# Designing a minibinder against a putative Se/S carrier-like protein

The target is a putative Se/S carrier protein-like domain-containing protein from Syntrophomonadaceae.

Target sequence: MNNELITINEFYLFTFVSTSHALKAEKVLKNAGGEFIMIPTLREISSSCGLSIKIAPPFLKEYQELFKENKVALAGTYYVTKEQGKNLVRKLDA

Starting minibinder sequence: NSDRAKVYAIMAAIRAGDAELIYKLIKEFSGADDDEEKQRRYKRIARKIKKDPKLREEALDALEMLKDLDGETVANMLEYLVNQ

The predicted pose of the binder on its target:
Amino acid sequence: MNNELITINEFYLFTFVSTSHALKAEKVLKNAGGEFIMIPTLREISSSCGLSIKIAPPFLKEYQELFKENKVALAGTYYVTKEQGKNLVRKLDA
Amino acid sequence: NSDRAKVYAIMAAIRAGDAELIYKLIKEFSGADDDEEKQRRYKRIARKIKKDPKLREEALDALEMLKDLDGETVANMLEYLVNQ
């Protein structure tokens, strides 16, 4: 609707153990009416699955709970900011 | 699967550098025929992809991963890429 999520430079990123789980996550969030973007996993992140989900910061806890309830297997959760044209990425503790 | 065929069509339009076709295919796949704001955004996506060879390759790589996703998810990802 509004493109704010597409352009924000401070966000969380979920990575998944497999493509199957990334697709499951997409379905889970759509069914819940959640706002997200599926993106290629950032080059700064080492992951076997090349698909990730970008979300706005306020939704982190809600979407973590949705993934847990629906057995979506995350590989990691990352806090991302953009500084001087580069992504700064910090992995969150489980 | 018809969604996979639609993604392949978008990829072919991108390889051809055909901005009008890229726009029309994104609009159709995402169901935005009645949404003037989305149409404006998708025209911008198509023009940027036509103009920038590096962005064209990035979009093609991403679409290869997204062949099983719906049109709104695909459109949003392409818009993300062009706004980097």

Everything said here about structure and binding was computed; none of it was measured.

## Helix 5 and the C-terminal tail

The first substitution was Asn76Lys, in the binder's helix 5. The affinity conferred by Asn76Lys was predicted to be about equal to that of the incumbent, here the starting design, which was kept. Asn76 had only grazed the target's Ile37, and Lys76 did little more, brushing target Phe36 and Ile37. A position with so little contact probably had little to lose.

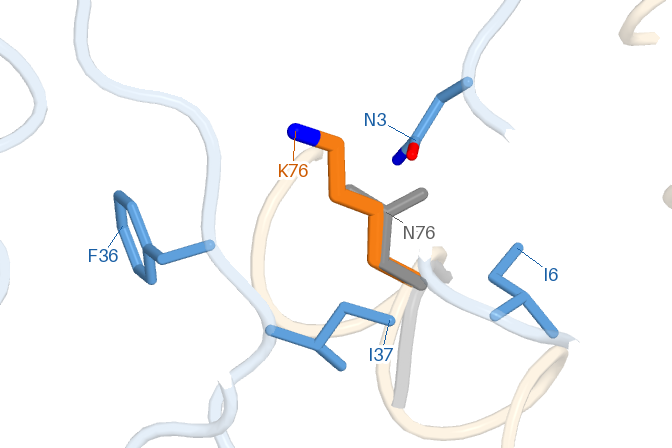
Asn76Lys, with the old side chain in gray, the new one in orange and target residues, including Phe36 and Ile37, in blue. Throughout, dashed lines are the polar contacts of just the one model drawn; the description keeps to bonds found in a majority of the models.

The next mutant combined Glu79Asp, in helix 5, with Gln84Tyr, at the binder's last residue. The Glu79Asp/Gln84Tyr mutant was expected to bind the target less avidly than the incumbent, so the starting design stayed in place. Asp79 still packed against target Ile6, as Glu79 had. Gln84 had only skimmed target Lys82, whereas Tyr84 packed on Phe11, Lys82 and Asn87 of the target, bonded to Lys82 through its own backbone and hydrogen-bonded to Asn87. The contacts therefore do not explain the loss, and the pair cannot be separated.

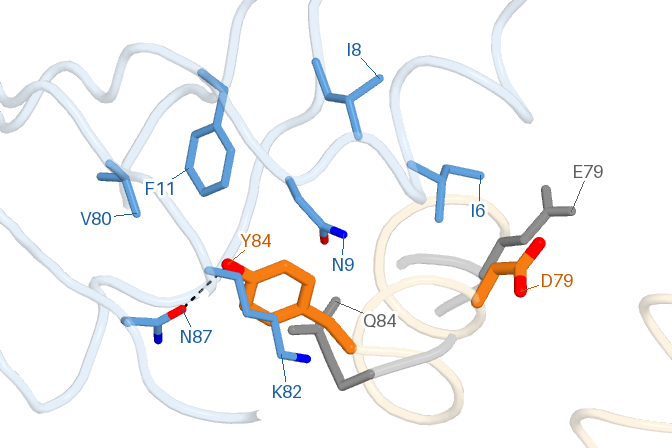
Gln84Tyr and Glu79Asp, near target residues Ile6, Phe11, Lys82 and Asn87.

Arg44Trp, in helix 3, was then paired with Asn83Thr, near the end of helix 5. The thing to know about Arg44Trp/Asn83Thr is that it was predicted to strengthen the interaction with the target, and this mutant became the incumbent. Neither Arg44 nor Trp44 held a steady contact with the target. Asn83 had just reached target Ile6; Thr83 packed against it, perhaps because its methyl group suits a nonpolar neighbor. Binder Tyr80 lost its packing on target Lys54. Thr83 has the more visible role, but the two substitutions were never tested apart.

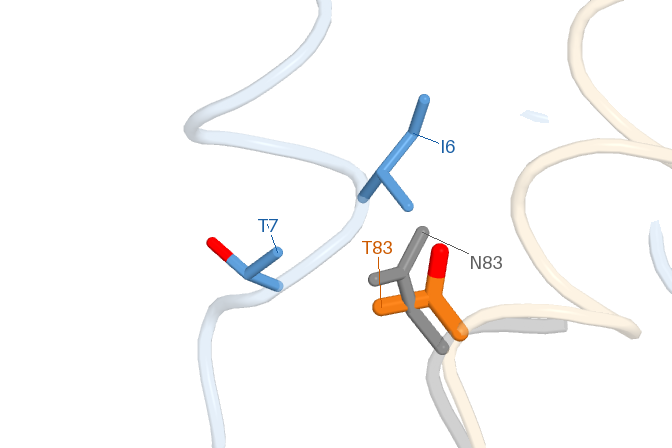
Asn83Thr, beside target residues Ile6 and Thr7.

Tyr80Asp changed an aromatic residue of helix 5 into an acidic one. When introduced into this binder, Tyr80Asp was predicted to impair binding to the target severely, and the incumbent stood. Tyr80 had packed on target Ile39. With Asp80, the model could not place the complex with confidence, so there are no new contacts to interpret. A likely reason is that a small, charged side chain is a poor partner for a nonpolar isoleucine.

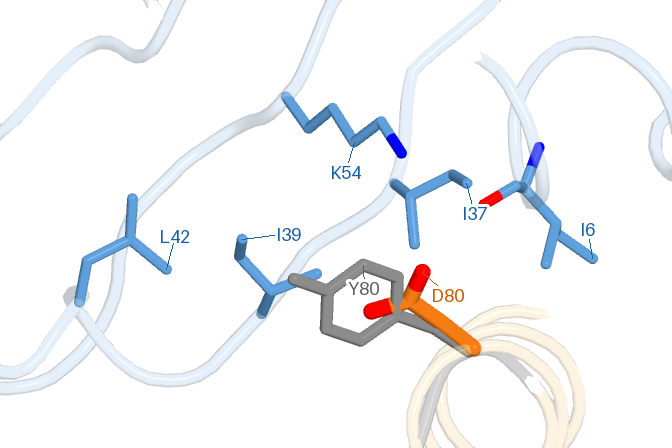
Tyr80Asp, laid onto the earlier design's pose, near target residues Ile37, Ile39 and Lys54.

## The loop before helix 5, and helix 5 again

Leu69Arg put a long, positively charged side chain in the loop between helices 4 and 5. In the predictions, Leu69Arg strongly disfavored complex formation, and the incumbent was retained. Leu69 had packed among Leu23, Glu26 and Met38 of the target. The mutant gave no reliable arrangement of the two chains. Arginine might have been drawn to the acidic Glu26, but the inference is that this could not repay placing a charge beside Leu23 and Met38.

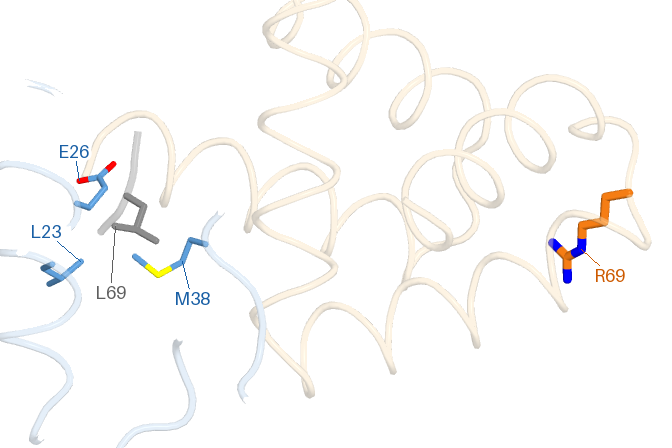
Leu69Arg, laid onto the earlier design's pose, with target residues Leu23, Glu26 and Met38.

Leu81Ala shortened a nonpolar side chain in helix 5. The predicted affinity conferred by Leu81Ala trailed that of the incumbent by a wide margin, so the substitution was dropped. Leu81 had packed on target Pro40, and once it was cut back to alanine the complex could no longer be modelled with confidence. Lost nonpolar surface is the simplest explanation, though one contact seems a small basis for so large an effect.

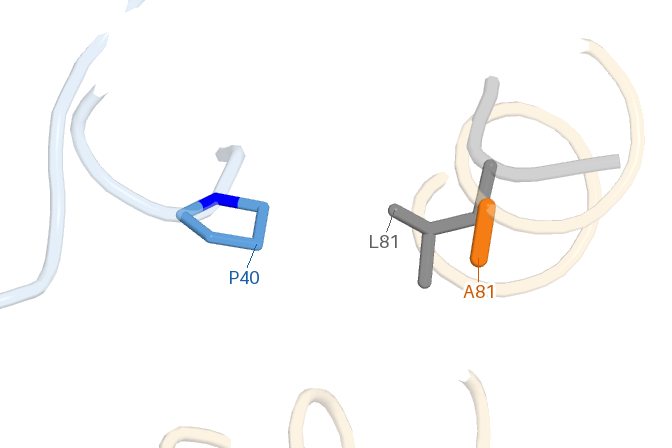
Leu81Ala, facing target residue Pro40.

## From helix 4 into the loop

Leu66Tyr, in helix 4, came together with Glu72Lys, at the start of helix 5. The Leu66Tyr/Glu72Lys mutant was predicted to bind the target less avidly than the incumbent, which was kept. Leu66 had packed on target Met38 and Leu51. Tyr66 kept Leu51, gave up Met38, and hydrogen-bonded to the backbone of target Gly50 and Leu51. Glu72 had formed a salt bridge with target Lys30; Lys72 made no steady contact, as expected when one positive charge faces another. Several neighboring contacts also went, including those of binder Met65 with Leu51 and Thr83 with Ile6. Losing the salt bridge may have mattered, but the pair does not show how much.

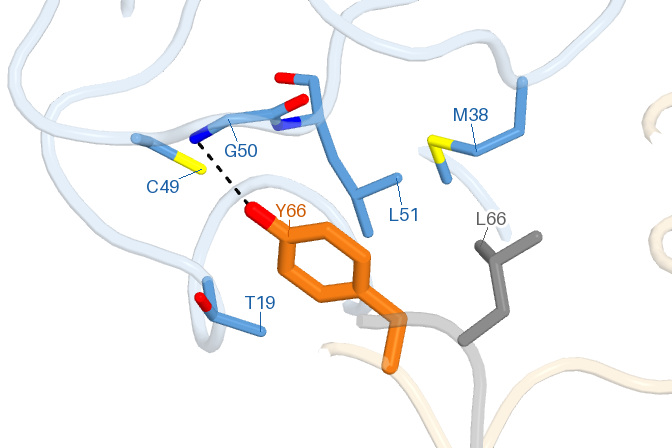
Leu66Tyr, near target residues Met38, Gly50 and Leu51.

Asp70Glu, in the loop, kept the negative charge and lengthened the side chain. The thing to know about Asp70Glu is that it was predicted to weaken the interaction with the target, leaving the incumbent in place. Both residues packed on target Lys30 and formed a salt bridge with it. Around Glu70, however, binder Asp68 lost its packing on target Leu23, Leu69 lost Met38, and Glu72 lost its own salt bridge with Lys30. The longer side chain may have upset the neighbors that share this patch.

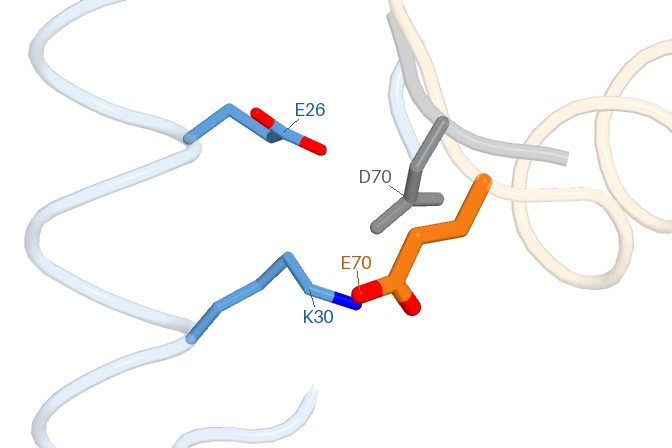
Asp70Glu, beside target residues Glu26 and Lys30.

Met65Trp introduced a large aromatic side chain in helix 4. When introduced into this binder, Met65Trp was predicted to impair binding to the target, and the incumbent remained. Met65 had packed on Pro40, Gly50 and Leu51 of the target; Trp65 kept Gly50 and Leu51 but not Pro40. Farther away, binder Gln84 lost its hydrogen bond to target Lys82. Tryptophan's bulk may simply have been too much for this site.

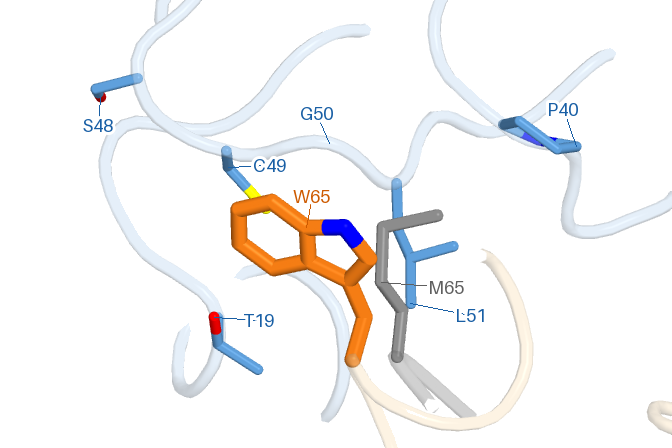
Met65Trp, near target residues Pro40, Gly50 and Leu51.

## The C-terminal tail and helix 4

Gln84Asp gave the binder's last residue an acidic side chain. In the predictions, Gln84Asp disfavored complex formation, and the incumbent was carried on. Gln84 had hydrogen-bonded to target Lys82, and Asp84 formed a salt bridge with the same lysine. Opposite charges were paired as one might wish, yet the outcome was worse, and the contacts do not say why.

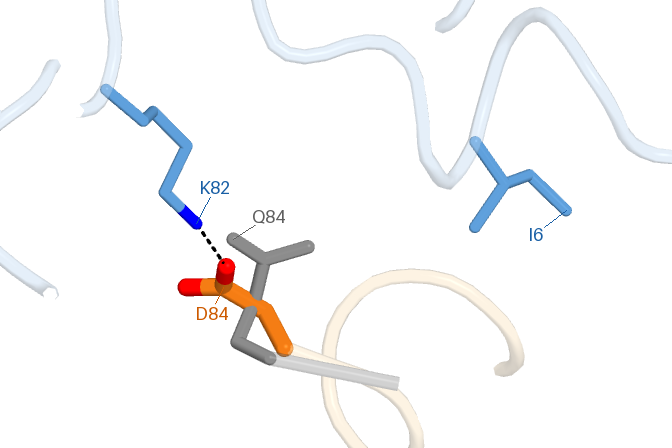
Gln84Asp, beside target residues Ile6 and Lys82.

Met65Tyr returned to helix 4 with a different aromatic residue. The affinity conferred by Met65Tyr was predicted to trail that of the incumbent, which again stood. Tyr65 packed only on target Leu51, losing the Pro40 and Gly50 contacts of Met65, and binder Asp68 came away from target Leu23. As with tryptophan, a bulky ring seems a poor fit here.

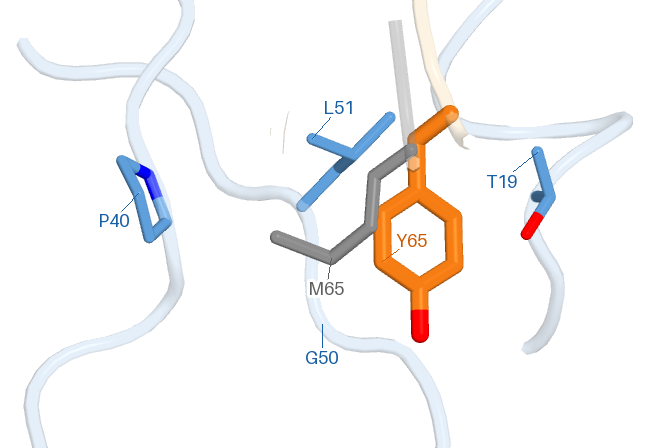
Met65Tyr, near target residues Pro40, Gly50 and Leu51.

Met65Thr tried a short, partly polar side chain at the same position. The Met65Thr mutant was expected to bind the target far less avidly than the incumbent, so nothing was carried forward. No trustworthy pose emerged, leaving only the old contacts with Pro40, Gly50 and Leu51 as a guide. Threonine probably offers too little nonpolar surface to replace them.

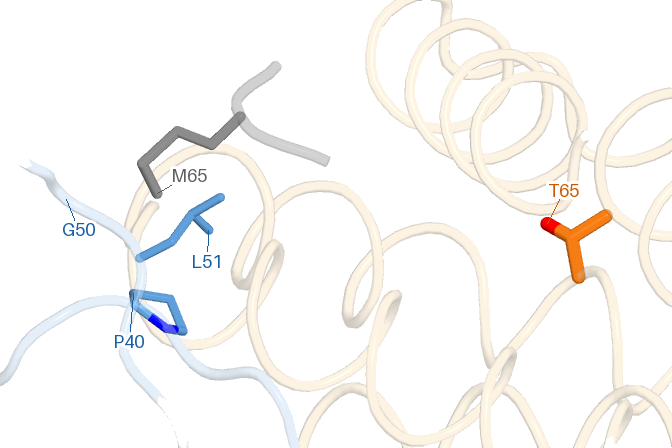
Met65Thr, laid onto the earlier design's pose, with target residues Pro40, Gly50 and Leu51.

## Helix 5 and its neighbor helix 4

Asn76His revisited the lightly used position in helix 5. The thing to know about Asn76His is that it was predicted to weaken the interaction with the target, and the incumbent was kept. Asn76 had grazed target Ile6 and Ile37. His76 instead packed on target Asn2 and hydrogen-bonded to it, while binder Thr73 gained packing on Glu26. These gains leave the poorer outcome unexplained.

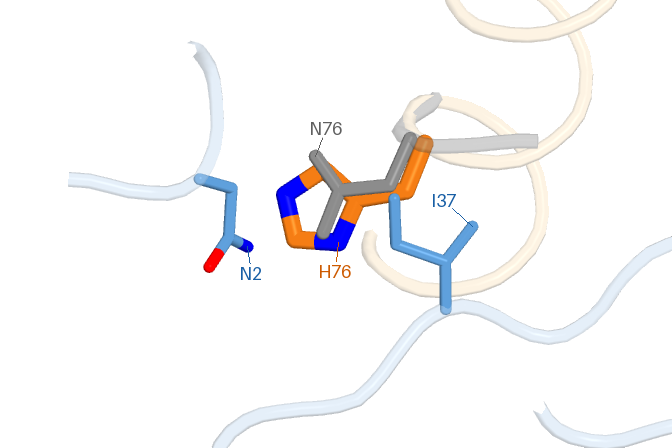
Asn76His, near target residues Asn2 and Ile37.

Glu72Asn and Glu79Leu, both in helix 5, were introduced together. When introduced into this binder, Glu72Asn/Glu79Leu was predicted to impair binding to the target severely, and the incumbent stayed. Glu72 had formed a salt bridge with target Lys30, and Glu79 had packed on target Ile6. The mutant yielded no dependable pose. Asparagine has no charge to offer Lys30, which may have contributed, but the share owed to Leu79 is unknown.

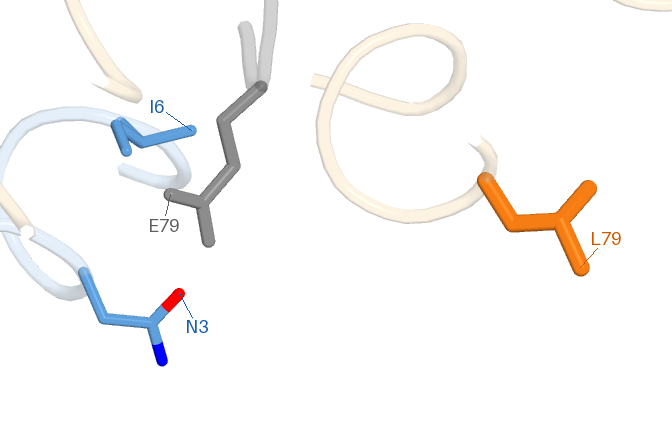
Glu79Leu, laid onto the earlier design's pose, near target residues Asn3 and Ile6.

Met77Ala trimmed a nonpolar side chain in helix 5. In the predictions, Met77Ala favored complex formation, and it became the new incumbent. Met77 had packed on target Met38 and Pro40, whereas Ala77 only brushed Ile37 and Met38. Binder Leu66 also lost Leu51, and Leu81 lost Pro40. In return, Tyr80 gained packing on target Ile6 and Ile37, and Thr73 gained it on Glu26. The smaller residue may have given these neighbors room to settle.

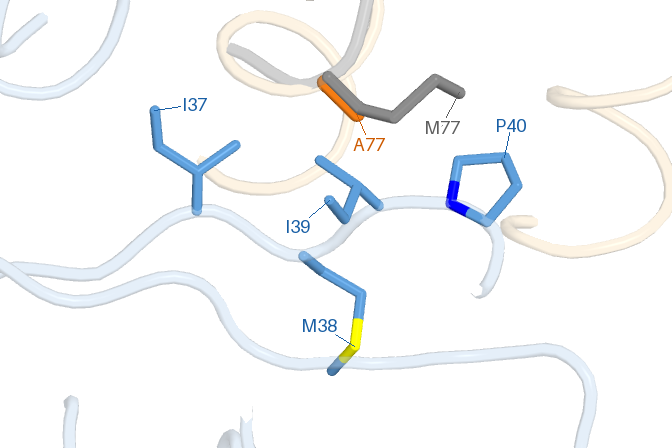
Met77Ala, facing target residues Ile37, Met38 and Pro40.

Tyr80Trp exchanged one aromatic residue of helix 5 for another. The affinity conferred by Tyr80Trp was predicted to be about equal to that of the incumbent, which was retained. Tyr80 had packed on Ile6, Ile37, Ile39 and Lys54 of the target; Trp80 packed on Ile39, Pro40 and Leu42. Either large ring can apparently cover nonpolar surface here, though not the same patch.

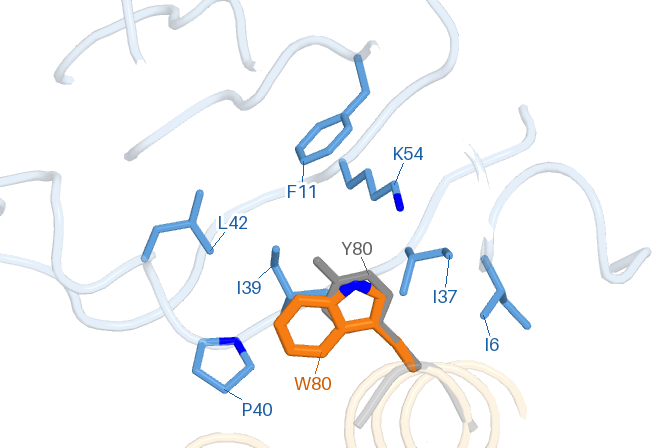
Tyr80Trp, among target residues Ile37, Ile39, Pro40, Leu42 and Lys54.

Met65Leu replaced one nonpolar side chain of helix 4 with another. The Met65Leu mutant was predicted to bind the target far more avidly than the incumbent, and it took over that role. Leu65 kept the packing on target Pro40 and Leu51 and gave up Gly50. A compact, wholly nonpolar side chain may suit this site better than a bulky ring or a short polar group, but the contacts alone do not account for so large a gain.

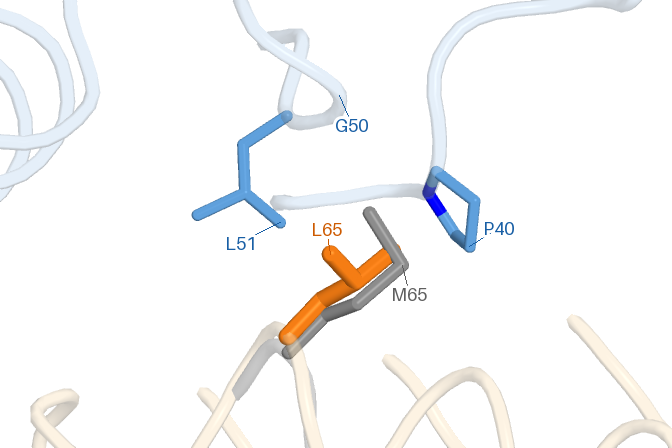
Met65Leu, near target residues Pro40, Gly50 and Leu51.

The best design overall was this last mutant, which carried Arg44Trp, Asn83Thr, Met77Ala and Met65Leu and was predicted to bind far better than the starting design.

Final minibinder sequence: NSDRAKVYAIMAAIRAGDAELIYKLIKEFSGADDDEEKQRRYKWIARKIKKDPKLREEALDALELLKDLDGETVANALEYLVTQ

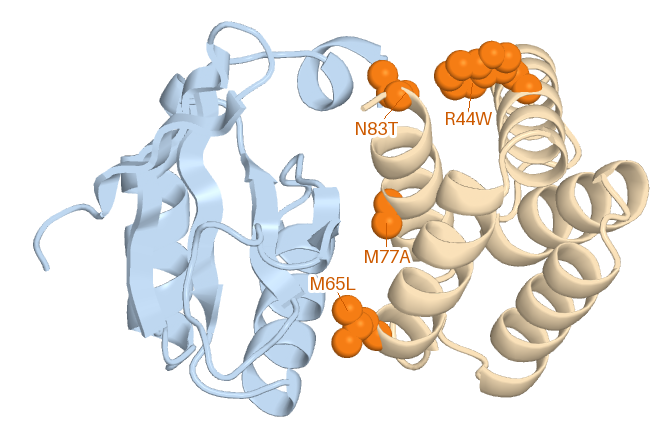
The whole final complex, with the target in pale blue, the binder in pale orange and the side chains that differ from the start as orange spheres.

## What this target wants from a binder

The predictions favor a nonpolar core flanked by well-placed charges. At binder position 65, facing target Pro40 and Leu51, leucine did best; methionine was serviceable, the aromatic rings were worse, and threonine was worst. Position 69 should stay nonpolar to sit among target Leu23, Glu26 and Met38, since arginine there was severely damaging. Position 80 calls for a large aromatic residue against target Ile39: tyrosine and tryptophan were interchangeable, and aspartate was not tolerated.

Helix 5 does not need bulk everywhere. Alanine was better than methionine at position 77, yet alanine was very poor at position 81. That second result came before position 77 was trimmed, and Leu81 no longer packs on Pro40 in the final model, so its present role is less certain.

Around target Lys30, an acidic side chain is favored at position 70, with aspartate preferred to the longer glutamate. Glu72 also pairs with Lys30 and is sensibly kept, although it was only ever changed alongside another residue. The same doubt covers Leu66, Glu79 and the apparent benefit of Thr83 against Ile6.

At the edges, Gln84 is best left to hydrogen-bond with target Lys82, since even an oppositely charged aspartate did worse. Position 76 accepted lysine but not histidine. New contacts, then, are no guarantee of a better binder: what the predictions reward is a side chain whose size and polarity fit its site without disturbing its neighbors.